A minibinder against a Saprospiraceae sigma-70 factor

A phenylalanine lay at the middle of the site, a helical patch of aromatic and aliphatic side chains bordered by charged ones. The target was the RNA polymerase sigma-70 factor of a Saprospiraceae bacterium. Every structure and binding effect described here was predicted by computation, not measured.

Target sequence: MLFSNKKEFKSVFLNHYEPLCNYANNTLNNMANAEDIVQEVFLHMWESRRTIETPERMDQYLFKAVRNKMLEFVRAKKSYEKHKQASIENKLADNNISEISDIYMKLEQINSSLRHLPPKCRNVFVMHKFNGLTYAEIAAVEKISQKTVENHMLKAIKILRTKLK

Starting binder, the first parent: QGLLKKLARAILKSALLLAEAMVDYMDIKNKRYEELGRNADKFSPEERKALKKAYKEFLKAYKAVKKETRRLRREDERAERRAR

The first mutant, with arginine in place of the binder's Glu35, gave a large predicted loss. The glutamate, in helix 2, had no steady target contact and the mutant could not be placed reliably, so contacts did not explain the result.

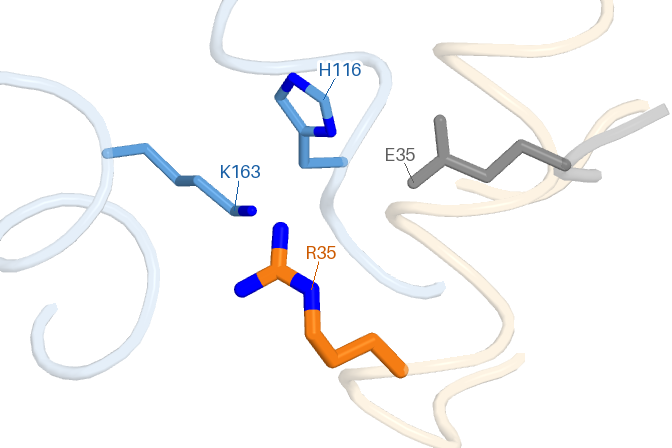
Arginine in place of Glu35, overlaid near target His116 and Lys163, with the old side chain gray, the new orange and target residues blue. These views use one predicted model apiece and draw its polar contacts as dashes; the text follows the consensus of the predictions, so the two can differ.

Tyrosines in place of Leu18 and Ala21, with isoleucine in place of Arg32, were predicted to be very damaging. In the parent's helix 2, Leu18 and Ala21 both lay against target Phe13, and Arg32 formed a salt bridge with target Glu18. No dependable complex emerged. Two added rings may have crowded Phe13, and isoleucine could not supply the bridge.

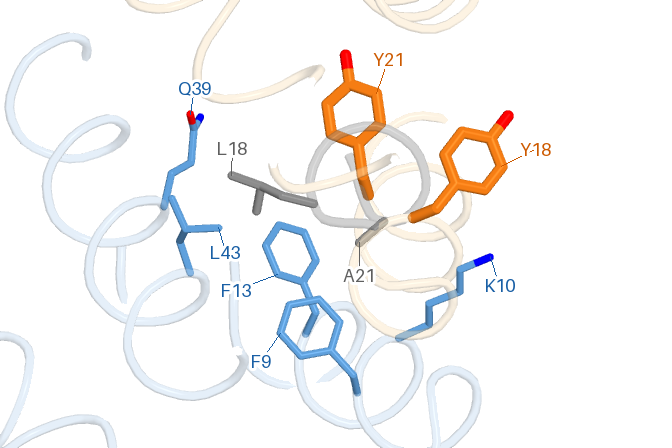
Tyrosines in place of Leu18 and Ala21, overlaid near target Phe9, Phe13 and Gln39.

Leucine in place of Ile28, methionine in place of Leu36 and histidine in place of Lys42 brought a large predicted loss. Ile28 had rested on target Leu14, while the other two only grazed target Arg115 and Pro119. The mutant's position was uncertain, and no single swap could be blamed.

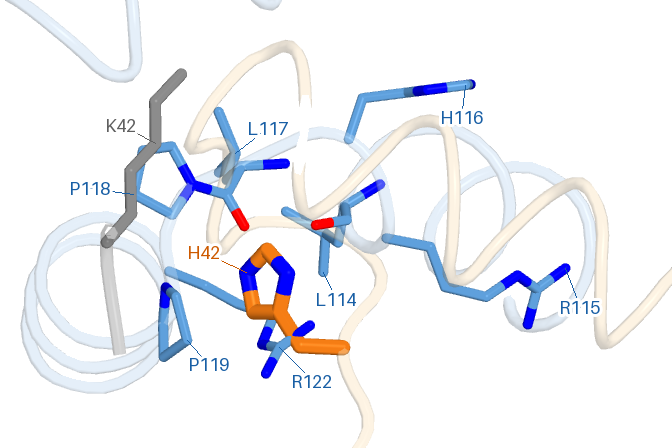
Histidine in place of Lys42, overlaid near target Arg115, Pro119 and Arg122.

Phenylalanines in place of Leu3 and Leu4 in helix 1, with leucine in place of Phe43 in a loop, gave a predicted gain, and this mutant became the parent. None of these positions held a steady target contact before or after, although binder Ala21 now also reached target Phe9. The benefit may have been indirect and could not be assigned to one swap.

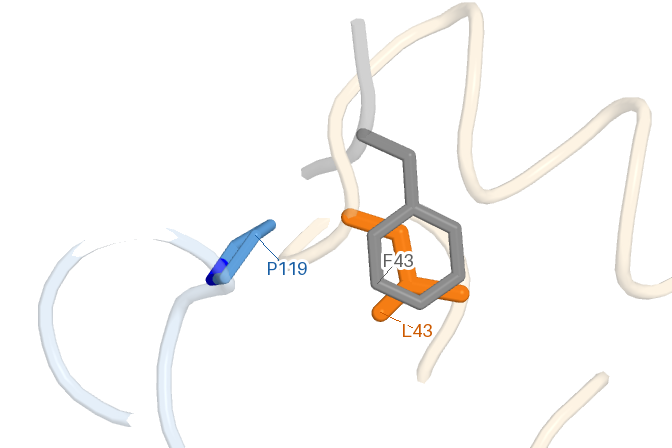
Leucine in place of Phe43, with target Pro119.

Valine in place of Tyr25 was predicted to be damaging. The tyrosine, in helix 2, had lain against target Tyr17 and Glu18. Valine kept Tyr17 and picked up target Phe13 and Leu14, but lost Glu18. A short branched side chain apparently could not replace the ring's reach and broad face, even with new hydrophobic neighbours.

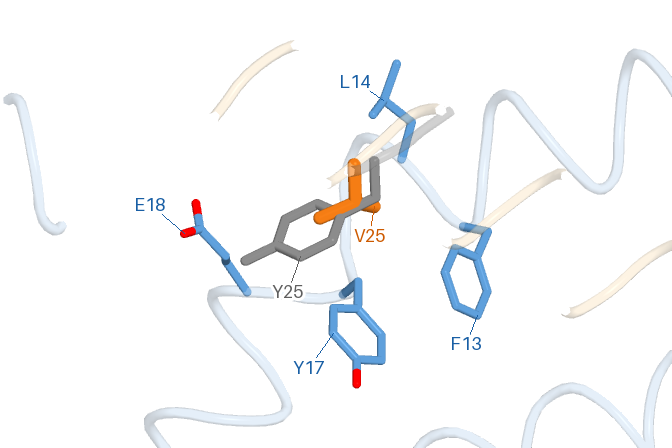
Valine in place of Tyr25, with target Phe13, Leu14, Tyr17 and Glu18.

With serine in place of Leu18, the predicted loss was large. Leucine had covered target Phe13 and Gln39, and the mutant found no convincing position. A small polar side chain probably left the aromatic surface poorly covered.

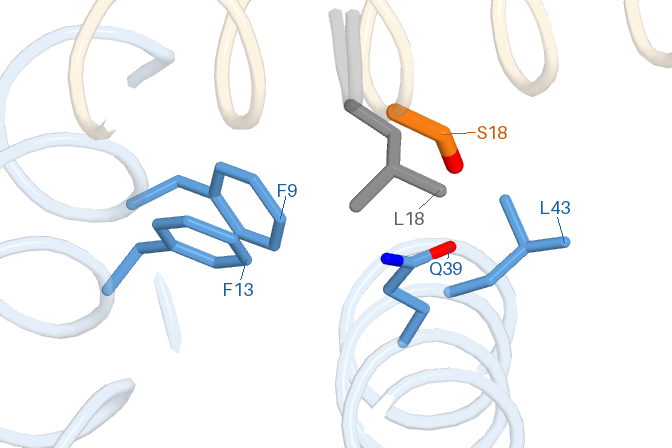
Serine in place of Leu18, overlaid near target Phe13, Gln39 and Leu43.

Asparagine in place of Leu17 was predicted to be severely damaging. This helix 2 leucine had nestled among target Phe9, Trp46, Lys6 and Lys10, and the mutant's binding mode was unresolved. Aromatic rings and lysine stems make hydrophobic surroundings, which likely offered an amide too few hydrogen bonds.

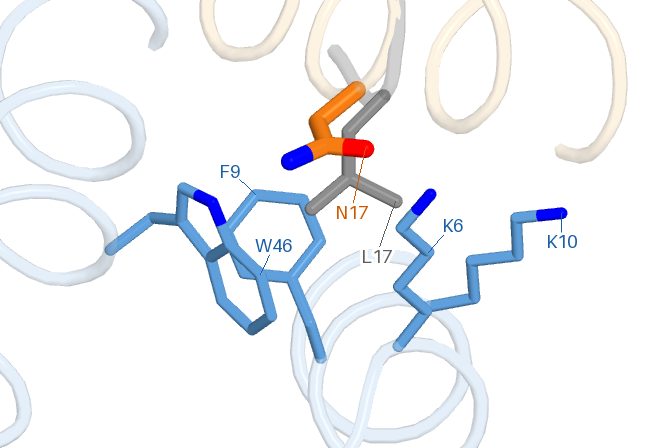
Asparagine in place of Leu17, overlaid near target Lys6, Phe9, Lys10 and Trp46.

Isoleucine in place of Leu17, serine in place of Met22 and glutamate in place of Asp24 produced a large predicted loss. Isoleucine kept leucine's partners. Glutamate pressed against target Lys10 and Leu14, which aspartate had only brushed, and formed a salt bridge with Lys10. Serine, however, gave up methionine's contact with target Tyr17 and scarcely reached target Phe13. Lost hydrophobic packing, or a poorer fit of isoleucine, may have outweighed the new bridge.

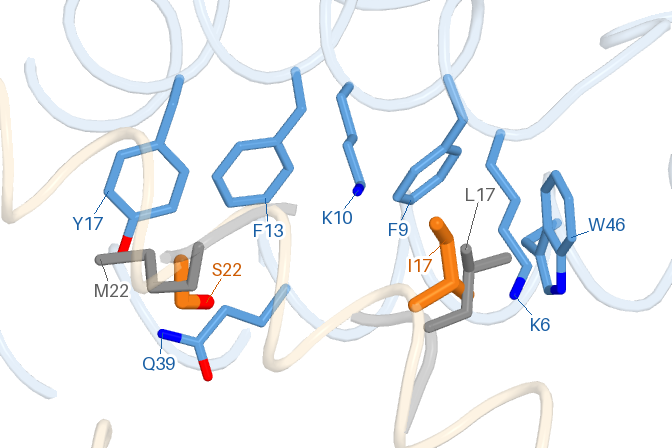
Isoleucine in place of Leu17 and serine in place of Met22, with target Phe9, Phe13, Tyr17 and Trp46.

A mutant with tyrosine in place of Leu18, phenylalanine in place of Leu36 and arginine in place of binder Glu47 showed a large predicted loss. Of these, only Leu18 had steady contacts in the parent, with target Phe13 and Gln39. No reliable arrangement was found. Tyrosine may have been too bulky there, though it was never tried alone.

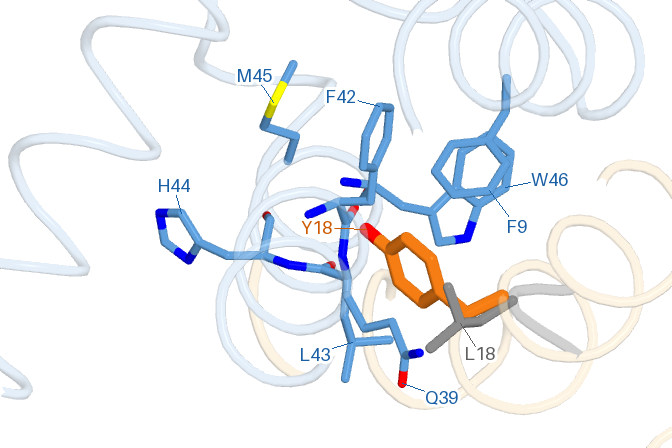
Tyrosine in place of Leu18, overlaid near target Phe9, Gln39, Leu43 and Trp46.

Leucine in place of Ala21, tyrosine in place of Leu36 and alanine in place of Ser44 were predicted to be highly damaging. Ala21 had fitted against target Phe9 and Phe13, whereas the others had no lasting contact. The mutant could not be positioned with confidence, perhaps because leucine overfilled a space suited to a methyl group.

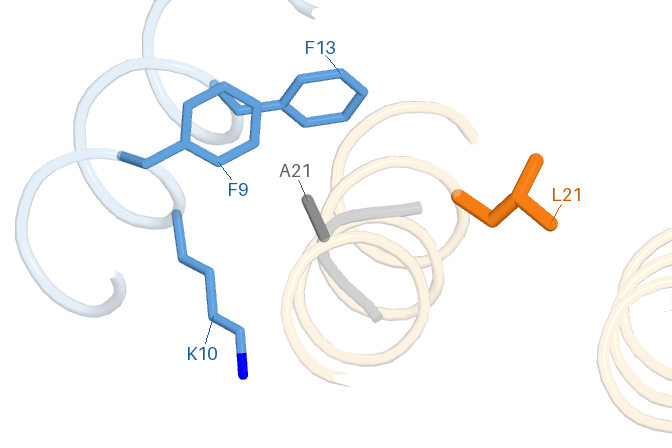
Leucine in place of Ala21, overlaid near target Phe9, Lys10 and Phe13.

Lysine in place of Glu35 led to a large predicted loss. As with arginine, there was no steady contact to lose and no trustworthy complex to inspect. Both swaps reversed the charge, so repulsion from nearby basic target residues was one possible cause.

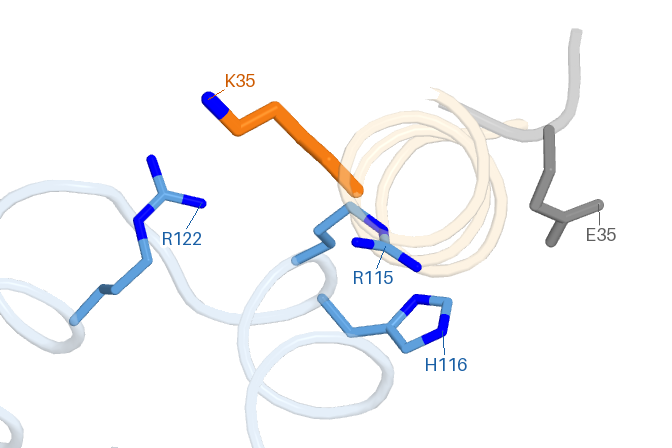
Lysine in place of Glu35, overlaid near target Arg115, His116 and Arg122.

Lysine in place of binder Glu47 was predicted to be tolerated, with no real change, and the parent was kept. Neither side chain at this helix 3 position engaged the target steadily, which may be why the charge mattered little.

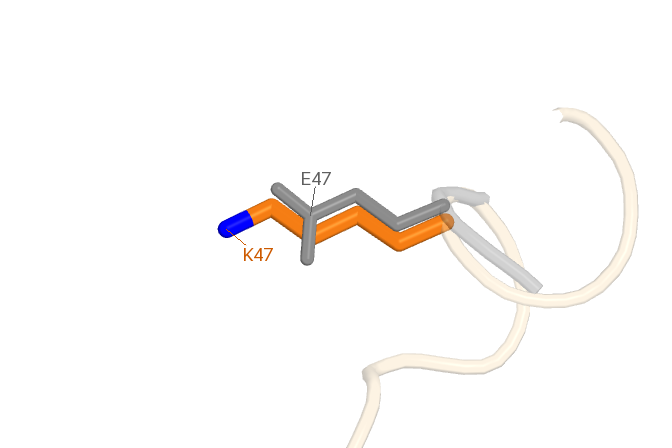
Lysine in place of binder Glu47, with no target residue close enough to draw.

Tyrosine in place of binder Leu43 left predicted binding about level and was not carried forward. This loop position lacked steady target contacts either way. Binder Asp24 settled against target Leu14, without evident benefit.

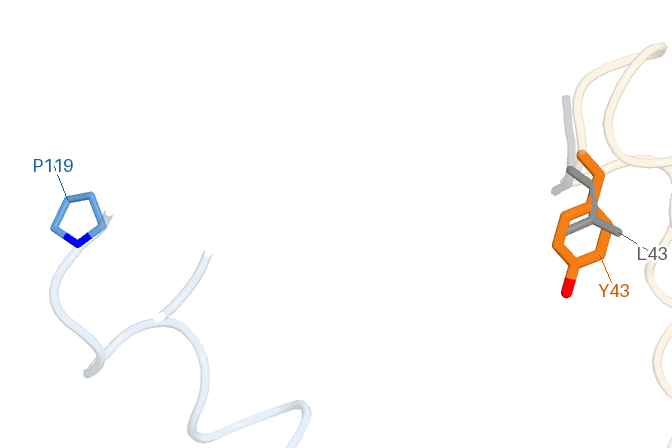
Tyrosine in place of binder Leu43, with target Pro119.

Glycine in place of Ala21, methionine in place of Arg32 and phenylalanine in place of binder Leu43 gave a large predicted loss. The swaps removed the methyl group lying on target Phe9 and Phe13 and the salt bridge to target Glu18, though also a positive charge close to target Arg115. Position 43 had no steady contact. The mutant's placement was doubtful, and glycine may also have loosened helix 2.

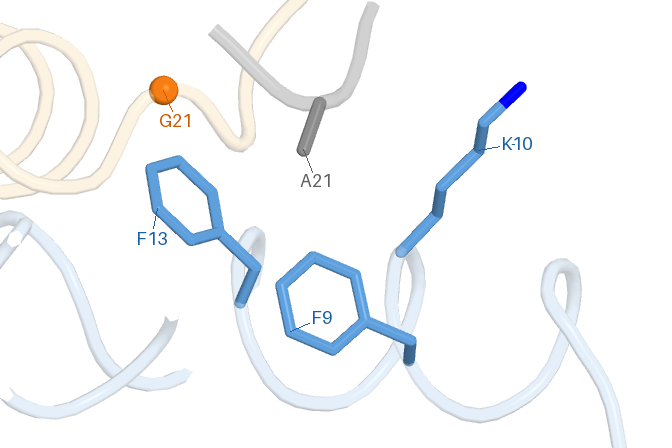
Glycine in place of Ala21, overlaid near target Phe9, Lys10 and Phe13.

Leucine in place of Ala21, with tyrosines in place of Met22 and Lys42, was predicted to be very damaging. Ala21 had met target Phe9 and Phe13, Met22 had met target Tyr17, and Lys42 had only skimmed target Pro119. No credible complex resulted. Crowding at the aromatic patch was plausible, but the swaps were not separated.

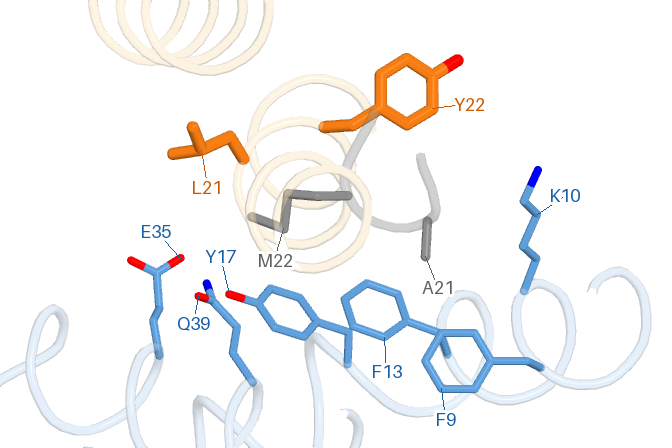
Leucine in place of Ala21 and tyrosine in place of Met22, overlaid near target Phe9, Phe13, Tyr17 and Gln39.

Isoleucine in place of binder Lys6 was predicted to be advantageous, and this mutant became the parent. The lysine, in helix 1, had no steady partner, whereas isoleucine lay against target Asp36 and Glu40. Binder Phe3 also gained contact with target Gln39, binder Ala10 met target Leu43, and binder Arg9 formed a salt bridge with target Glu40. Although lysine might seem the natural match for acidic residues, the compact hydrophobic side chain apparently let helix 1 settle against the target.

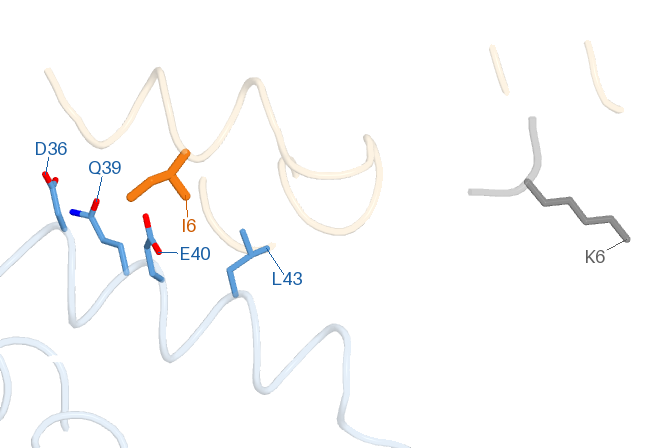
Isoleucine in place of binder Lys6, with target Asp36, Gln39, Glu40 and Leu43.

That mutant was the best overall, with a large predicted gain over the start and a confidently modelled interface. It carried phenylalanines in place of Leu3 and Leu4, isoleucine in place of Lys6 and leucine in place of Phe43.

Final binder: QGFFKILARAILKSALLLAEAMVDYMDIKNKRYEELGRNADKLSPEERKALKKAYKEFLKAYKAVKKETRRLRREDERAERRAR

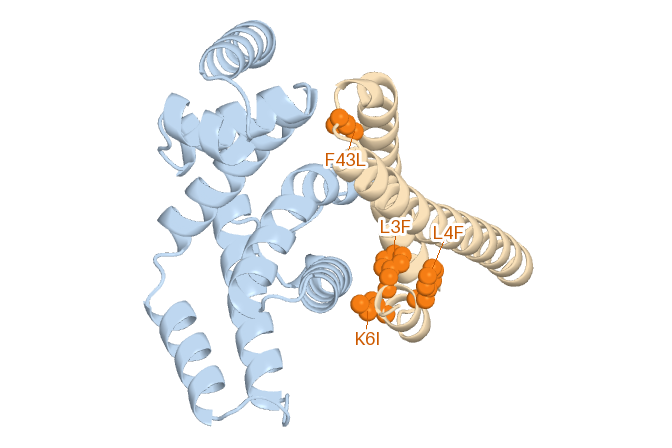
The final complex, with the target pale blue, the binder pale orange and side chains that differ from the start as orange spheres.

The predictions favored a hydrophobic face on binder helix 2, sized to the target's aromatic patch: leucine at 17 against Phe9 and Trp46, leucine at 18 and a small alanine at 21 against Phe13, methionine at 22 and tyrosine at 25 against Tyr17, and isoleucine at 28 against Leu14. Isoleucine at binder position 6 extended the interface along helix 1. Around the edge, binder Arg9 paired with target Glu40, binder Glu20 with target Lys10, and binder Arg32 with target Glu18 and Glu108, although none of these bridges was tested alone.

In the binder, the predictions argued against small polar residues at 17 or 18, valine at 25 and a positive charge at 35. Tyrosine at 18 and replacements for Ala21 or Met22 also looked unfavorable, but that evidence came only from combined swaps.